# Substitutions in a minibinder against a Chloroflexota mannose-6-phosphate isomerase

A loop tyrosine, offering both an aromatic ring and a hydrogen-bonding hydroxyl, marks the site on this target, a cupin-superfamily mannose-6-phosphate isomerase from Chloroflexota. The loops around it present another tyrosine, aliphatic side chains and exposed backbone.

Target sequence: MSAYEESKIISKPWGQEQILVLGDRYVIKILTIFAGQGTSVQYHAYKDESVSLLSGEGTVLIYEDINVEPERIKLSHNNWVRLVPGRIHRMESNSGCQILEVSTPELDDVIRLVDPYSR

Starting binder, 92 residues: QSALEELQDMLRPHHEVERRIAEELGGPPEAQGYIAEAQAILARPATAENLREAINVMIALSEYLLSQTDEERDRRVLKVILGVVEAARASL

Here is the predicted structure of the unmutated complex.
Amino acid sequence: MSAYEESKIISKPWGQEQILVLGDRYVIKILTIFAGQGTSVQYHAYKDESVSLLSGEGTVLIYEDINVEPERIKLSHNNWVRLVPGRIHRMESNSGCQILEVSTPELDDVIRLVDPYSR
Amino acid sequence: QSALEELQDMLRPHHEVERRIAEELGGPPEAQGYIAEAQAILARPATAENLREAINVMIALSEYLLSQTDEERDRRVLKVILGVVEAARASL
Repeated sequence: MSAYEESKIISKPWGQEQILVLGDRYVIKILTIFAGQGTSVQYHAYKDESVSLLSGEGTVLIYEDINVEPERIKLSHNNWVRLVPGRIHRMESNSGCQILEVSTPELDDVIRLVDPYSR
Repeated sequence: QSALEELQDMLRPHHEVERRIAEELGGPPEAQGYIAEAQAILARPATAENLREAINVMIALSEYLLSQTDEERDRRVLKVILGVVEAARASL
């Protein structure tokens, strides 16, 4: 059996997700965020993930409280931001970016609090 | 879809998380009572009165579950649910 896996691309309103590895214990994705776009403000009930910058310019917003200004973490190749279950976050880019995401395999575990696309 | 219907749609995933945490904790009778009540109210039309009542039950359920678990993951998630539903109640 080949060790090679073909990736899947999933379009999103803010860009796309490319699933590179879909394992029983972990998932690896590349998130593409188009210039001027961002994800919803969201959290995961079970999914535990970490993200880092692969290319371009991106920022992770961390909310301790949805009603308070978030901490803004500018991503770089040398930092990883841990998005544990319950950590409210948003990822955005002014000029576009690709973000590397490693996570546990809970697919579709996204709870959106603020959706800029009215979903 | 109205703003109240959007709020109702937002509450349902949060209640589903409460329900699953209760199930992981063995489905204690107090939690089962709150779950049945919240589900019944969330099945009604999305009026301000019905949503306020659903939120109050969801708060009671999350507070009960917080008293029952030491799991850090569950506690972080329950606190998020409380913050979100309390803000929603204030907006009504």

The binder meets the site with helices 1 and 4, and its H14 and V80 both lie against that tyrosine, target Y43. Every structure described here, and every gain, loss or neutral effect, is a computational estimate and not a measurement. Each design is made from the parent sequence, meaning the best one so far, and its substitutions are carried forward only where stated.

1. I21K in helix 1 and I81F in helix 4 together have a negative predicted effect. The lysine rests against target Y46, which I21 only grazes, while position 81 stays at the margin of target Y43. Both isoleucines may help hold the binder's helices together, but the contacts do not explain the loss.

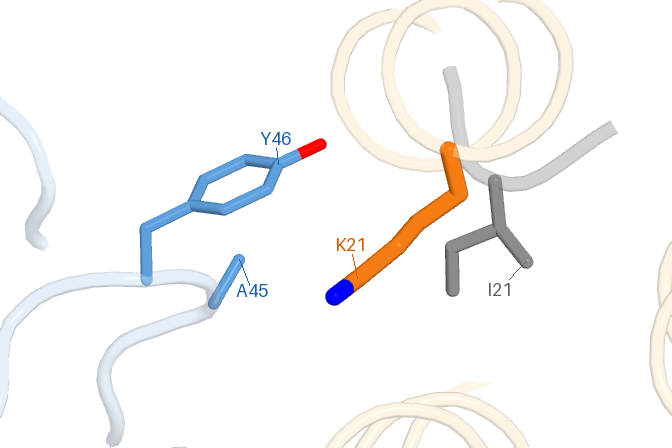
Binder substitution I21K beside target A45 and Y46, with the old side chain in gray, the new one in orange and target residues in blue. Here and below, any dashes link polar atoms that lie close in one sampled model; a bond that most other predictions lack is treated as absent in the text.

2. With V80T in helix 4, the modelled interface improves. Threonine has nearly the shape of valine and keeps its contacts with target Y43, G86 and I88, while adding a hydrogen bond to the G86 backbone. Satisfying a polar loop group without giving up packing is the likely benefit. T80 joins the parent sequence.

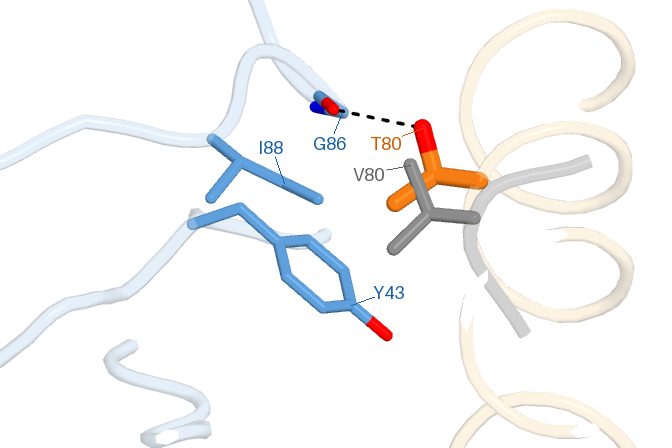
Binder substitution V80T among target Y43, G86 and I88.

3. The design carrying H14Q in helix 1 is predicted to bind much worse. The histidine hydrogen-bonds to target Y43 and lies against both Y43 and I111, whereas the variant cannot be placed reliably on the target. Glutamine can make similar hydrogen bonds in principle, so the cause is unclear.

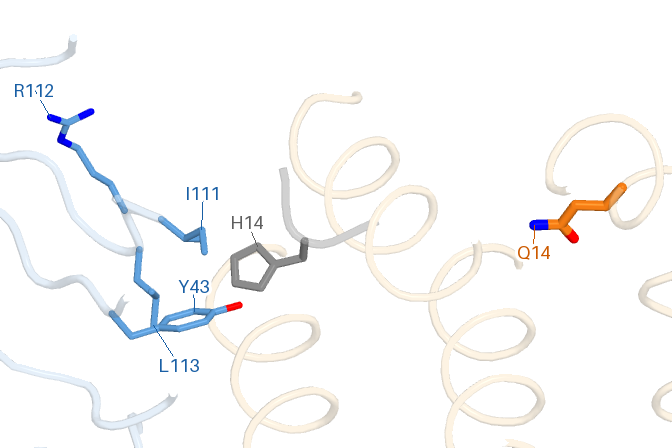
Binder substitution H14Q, overlaid on the parent's pose, with target Y43, I111, R112 and L113.

4. A60R in helix 3 leaves the modelled interface essentially unchanged. Neither alanine nor arginine makes lasting contact with the target from here, which probably explains why the added bulk and charge matter so little. The parent sequence keeps A60.

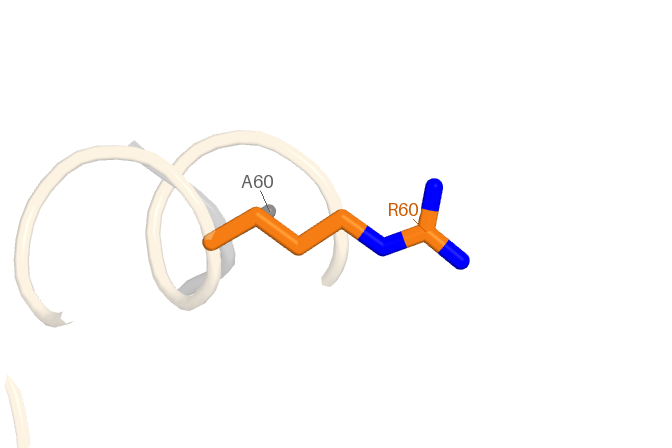
Binder substitution A60R, with no target residue near enough to be drawn.

5. T80Y has a strongly negative predicted effect. The threonine fits against target Y43, G86 and I88 and bonds to the loop backbone, but with tyrosine no dependable binding arrangement emerges. A space that accepts valine and threonine is probably too tight for an aromatic ring.

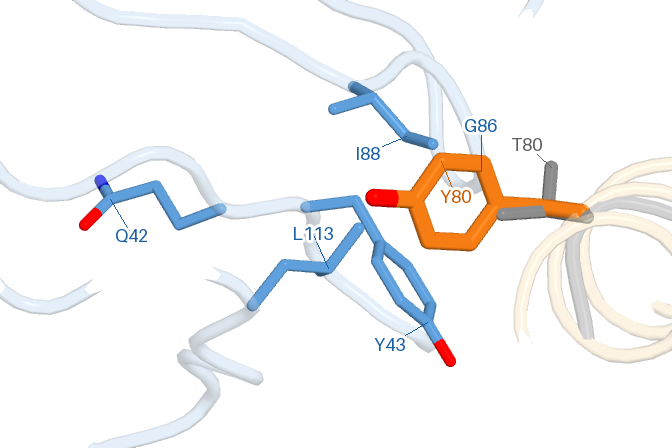
Binder substitution T80Y, overlaid on the parent's pose, with target Q42, Y43, G86, I88 and L113.

6. After R20Y in helix 1, the modelled interface deteriorates. Old and new side chains both lean on target Y46, so the contacts offer no clear reason. Arginine's flexibility, or the attraction of its positive charge to an aromatic face, may suit Y46 better than another ring does.

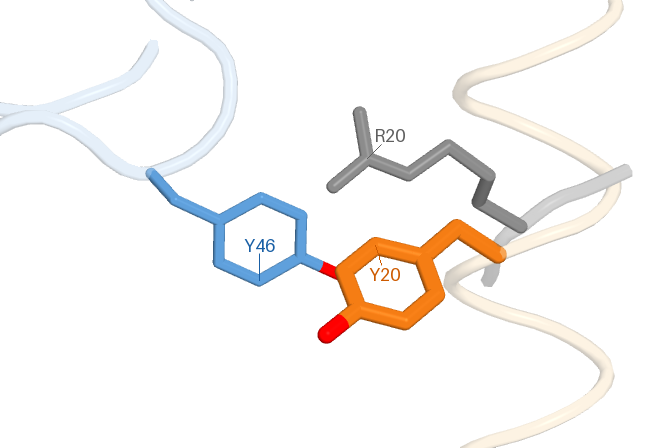
Binder substitution R20Y next to target Y46.

7. R20E and R76E, charge reversals in helices 1 and 4, give a design predicted to bind much worse. E20 still lies against target Y46 and adds a hydrogen bond to it, and binder A87 gains contact with target I66. However, R76 rests on target V84 and hydrogen-bonds to the P85 backbone, while E76 only brushes P85. Glutamate cannot donate a hydrogen bond to a backbone carbonyl, making position 76 a plausible source of the loss, though the substitutions are not tested separately.

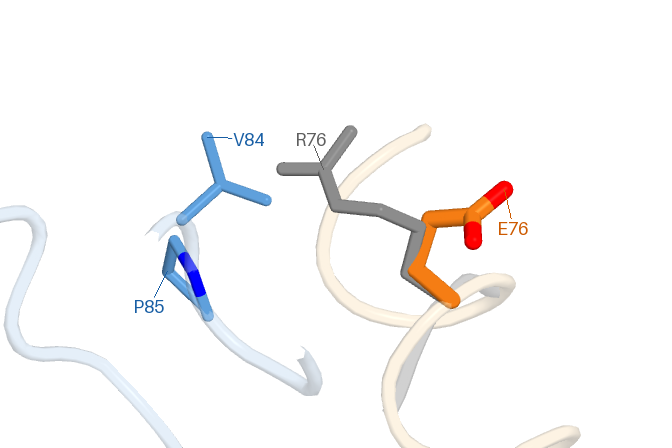
Binder substitution R76E beside target V84 and P85.

8. When R20Y is paired with R73M in helix 4, the predicted effect is strongly negative. In the parent sequence both arginines contact target Y46, and R73 also reaches target P85; the variant has no reliable placement. R20Y alone costs less in design 6, which suggests that losing R73 adds to the damage, at least alongside Y20.

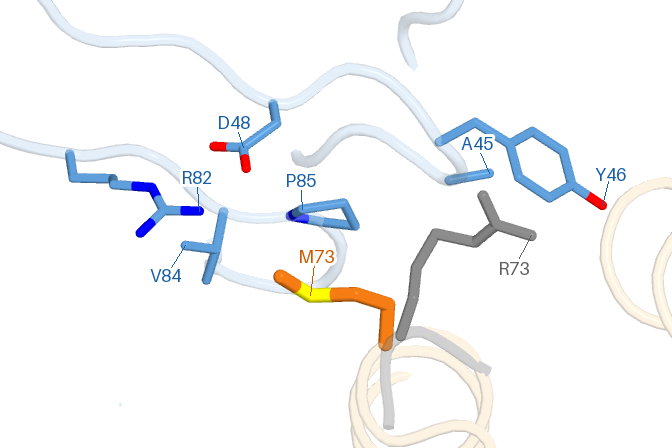
Binder substitution R73M with nearby target residues, including A45, Y46, D48 and P85.

9. With H14I, the binder is predicted to bind worse. The hydrogen bond to target Y43 disappears, and close packing gives way to glancing contact with target Y43, I111 and L113. Isoleucine has no polar group for the tyrosine hydroxyl, and its branched shape may fill this space poorly.

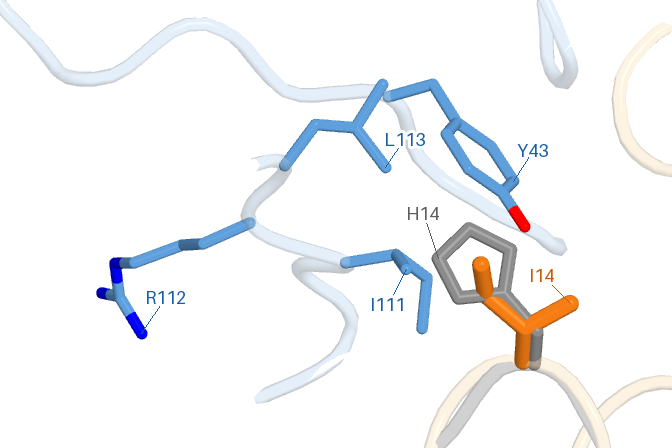
Binder substitution H14I near target Y43, I111, R112 and L113.

10. The predicted effect of G83Q in helix 4 is positive. Glycine has no persistent contact here, whereas glutamine hydrogen-bonds to the backbone of target E64 and I66 and lies along D65 and I66. Binder A87 also comes to rest on I66. The gain probably comes from engaging another loop, whose backbone suits an amide that can both donate and accept hydrogen bonds. Q83 is carried forward with T80.

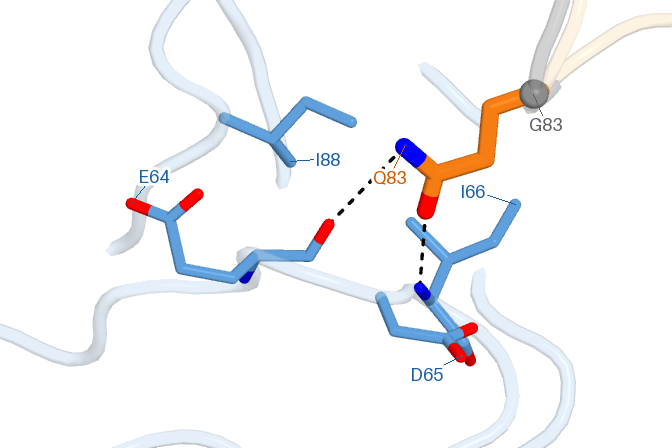
Binder substitution G83Q with target E64, D65, I66 and I88.

11. I81E makes the modelled interface deteriorate. Either side chain only skims target Y43, so direct contacts do not account for the result. A charge may be unwelcome at a position where isoleucine could support the binder's own hydrophobic packing.

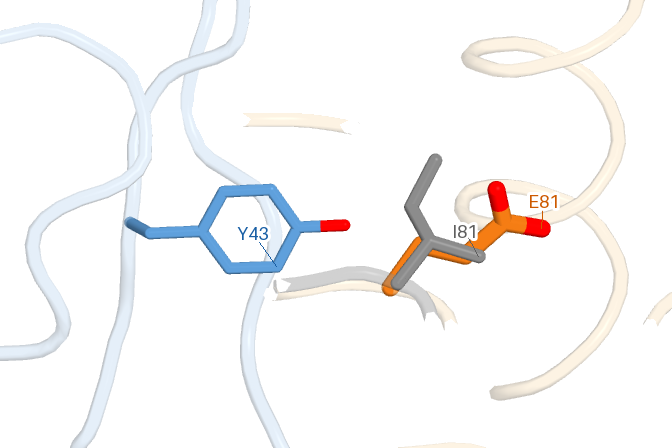
Binder substitution I81E near target Y43.

12. Combining H14W with Q83R gives a design predicted to bind far worse. The parent residues hydrogen-bond to target Y43 and to the backbone of target E64 and I66, respectively, and the variant finds no trustworthy position on the site. Tryptophan may be too bulky, and arginine lacks glutamine's acceptor oxygen, but neither can be singled out.

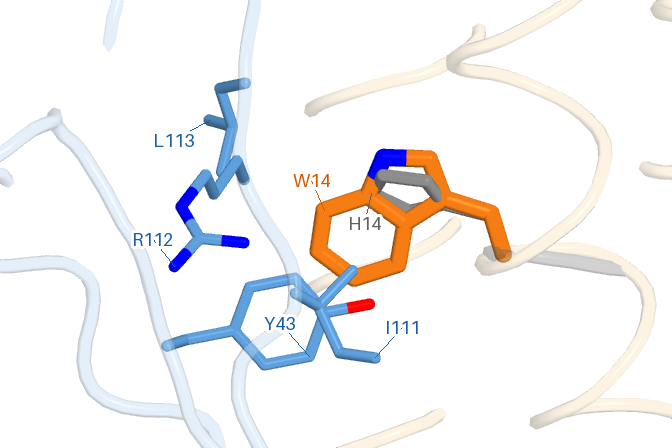
Binder substitution H14W, overlaid on the parent's pose, with target Y43, I111, R112 and L113.

13. With R73K and the reversion T80V, the modelled interface deteriorates sharply. Lysine keeps the contact with target P85 but loses Y46. Valine preserves the packing at position 80 without the hydrogen bond to target G86, and binder A87 leaves target I66. Design 2 suggests that the reversion explains part of the loss; removing arginine's broad, flat guanidinium group may add to it.

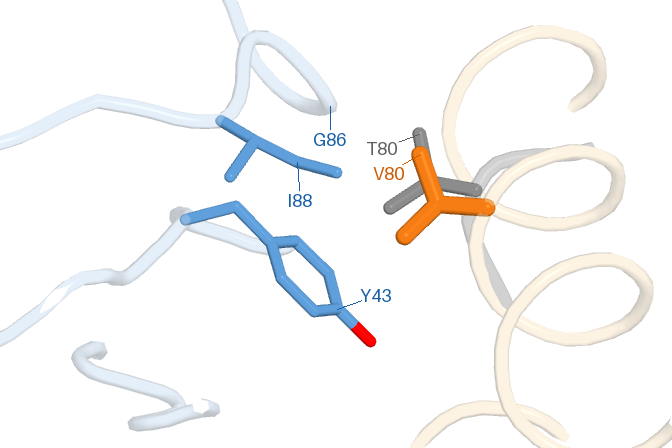
Binder substitution T80V among target Y43, G86 and I88.

14. P13A and H14Q, neighbours in helix 1, together have a positive predicted effect. Q14 reproduces histidine's hydrogen bond to target Y43 and its packing against Y43 and I111, while A13, like proline, only grazes I111. Binder V17 loses contact with target I111, and binder E24 loses its packing and hydrogen bond with target Y46, so the contacts do not explain the gain. H14Q alone fares very badly in design 3. Removing proline may let the helix seat glutamine better, although the parent sequence has also acquired Q83 since then. Both substitutions are kept.

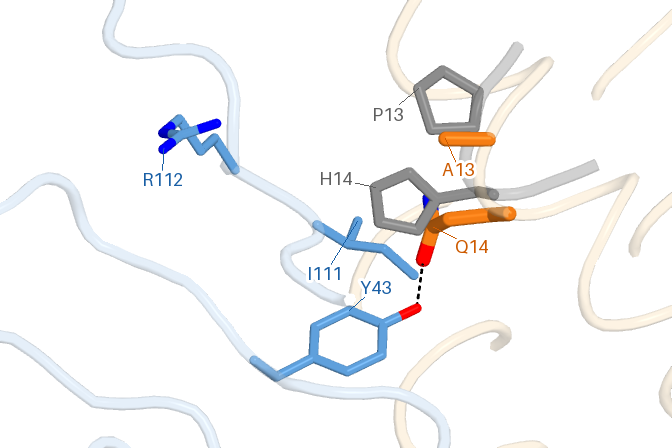
Binder substitutions H14Q and P13A with target Y43, I111 and R112.

15. The design with E6V in helix 1 and T80S is predicted to bind much worse. Position 6 loses its faint contact with target V114. Serine retains the hydrogen bond to target G86 and the contact with I88, but no longer packs against Y43 or G86. Binder M10 and Q14 also part from target L113 and I111, respectively, while binder V17 and E24 recover their former contacts. Threonine's methyl group may matter alongside its hydroxyl, though E6V could share the blame.

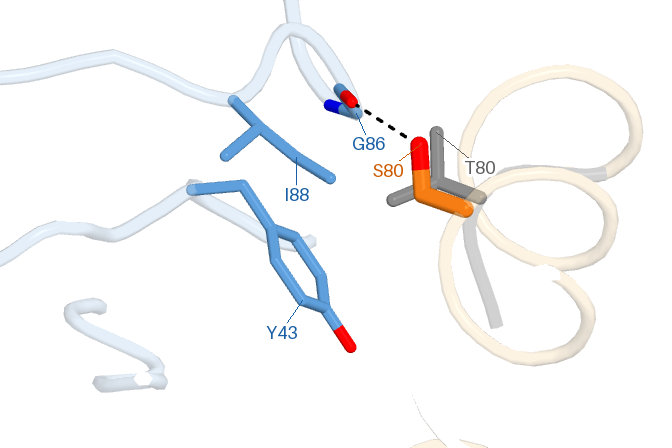
Binder substitution T80S among target Y43, G86 and I88.

16. R20F causes a large deterioration of the modelled interface. Phenylalanine lies against target Y46 as arginine does. Binder Q14 loses its packing with target I111, while binder V17 regains I111 and binder E24 bonds to Y46 again. As with tyrosine in design 6, a neutral ring seems a poor replacement for the long, positively charged side chain.

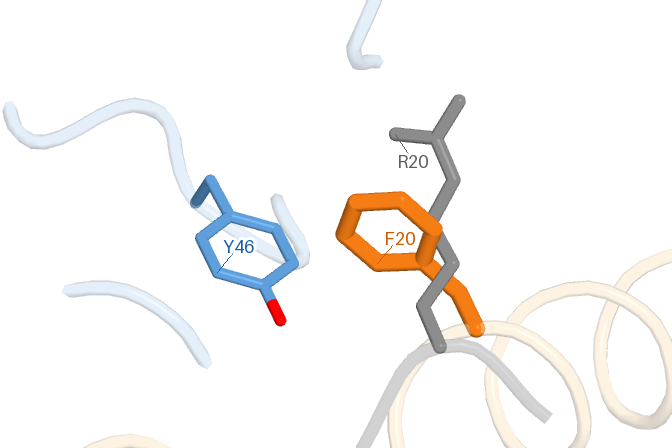
Binder substitution R20F next to target Y46.

17. For R76V together with Q83Y, the predicted effect is strongly negative. Valine gives up the contact with target V84 and the bond to the P85 backbone, only brushing P85 and G86. Tyrosine loses the bonds to target E64 and I66 and scarcely meets I66. Target I111 also exchanges binder Q14 for V17 as a packing partner. Helix 4 thus loses backbone hydrogen bonds on separate loops, a likely cause that cannot be divided between the substitutions.

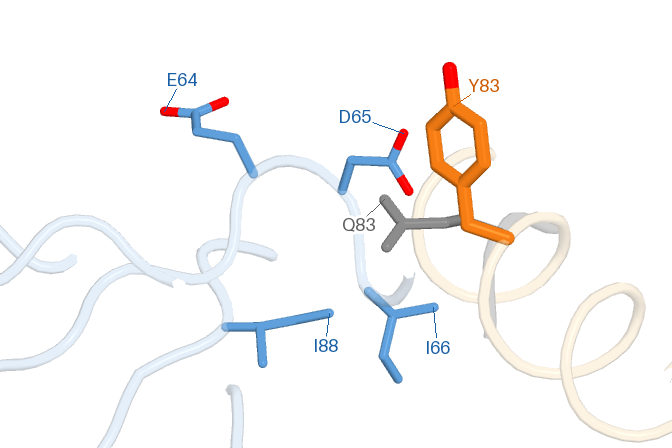
Binder substitution Q83Y with target E64, D65, I66 and I88.

18. A13K is predicted to bind about as well as the parent sequence. Alanine grazes target I111, and lysine makes only light contact with target V110 and I111, consistent with a position on the rim that has room for a longer side chain. A13 stays.

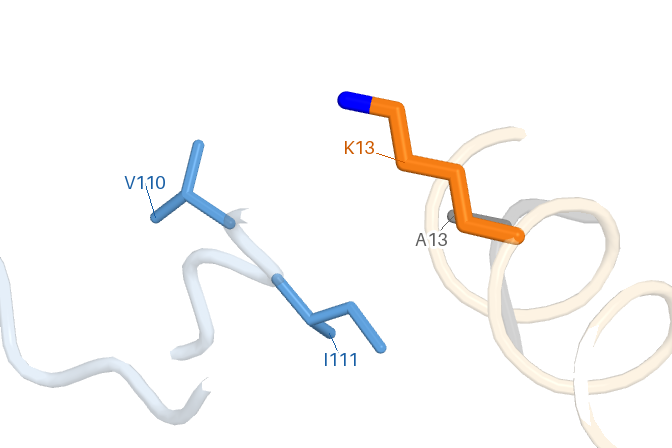
Binder substitution A13K near target V110 and I111.

19. With Q14M and R76Q, the modelled interface deteriorates severely. The parent residues hydrogen-bond to target Y43 and the target P85 backbone, and the variant cannot be positioned with any certainty. Methionine is a poor hydrogen-bonding partner, and glutamine is shorter than arginine and uncharged, so either or both could be responsible.

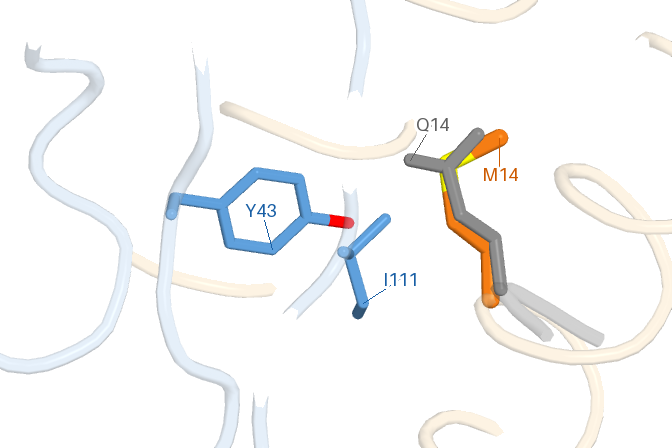
Binder substitution Q14M beside target Y43 and I111.

The best sequence overall is design 14, which carries P13A, H14Q, V80T and G83Q. It is predicted to bind far better than the starting binder, and its interface is modelled with confidence.

Final binder: QSALEELQDMLRAQHEVERRIAEELGGPPEAQGYIAEAQAILARPATAENLREAINVMIALSEYLLSQTDEERDRRVLKTILQVVEAARASL

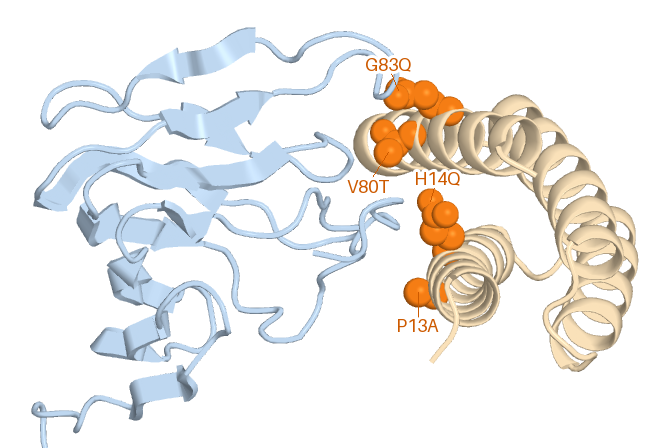
The whole final complex, with the target in pale blue, the binder in pale orange and side chains that differ from the start as orange spheres.

Against this target, the predictions favor a binder that hydrogen-bonds to exposed loop backbone while staying closely packed. On helix 4, that means a small, branched, hydroxyl-bearing threonine at position 80 for target G86, and a glutamine amide at 83 for target E64 and I66, each supported by a single substitution. Arginines are favored at 76, for target V84 and P85, and at 73, for target Y46 and P85, although that evidence comes from paired substitutions.

On helix 1, the predictions favor arginine at position 20 against target Y46, and a medium-sized polar partner for target Y43 at 14: histidine, or glutamine in the company of Q83 and a replacement for P13. Nonpolar side chains, not varied here, complete the modelled interface, with binder L7, M10 and V84 covering the patch at target L113 and V114, and binder V17 and V77 meeting target A45.

The changes to avoid, by these predictions, are aromatic rings at binder positions 20 and 80, isoleucine at 14 and glutamate in place of I81. Combinations that give up the backbone hydrogen bonds of helix 4, or loosen the packing at position 80, are also expected to bind much worse.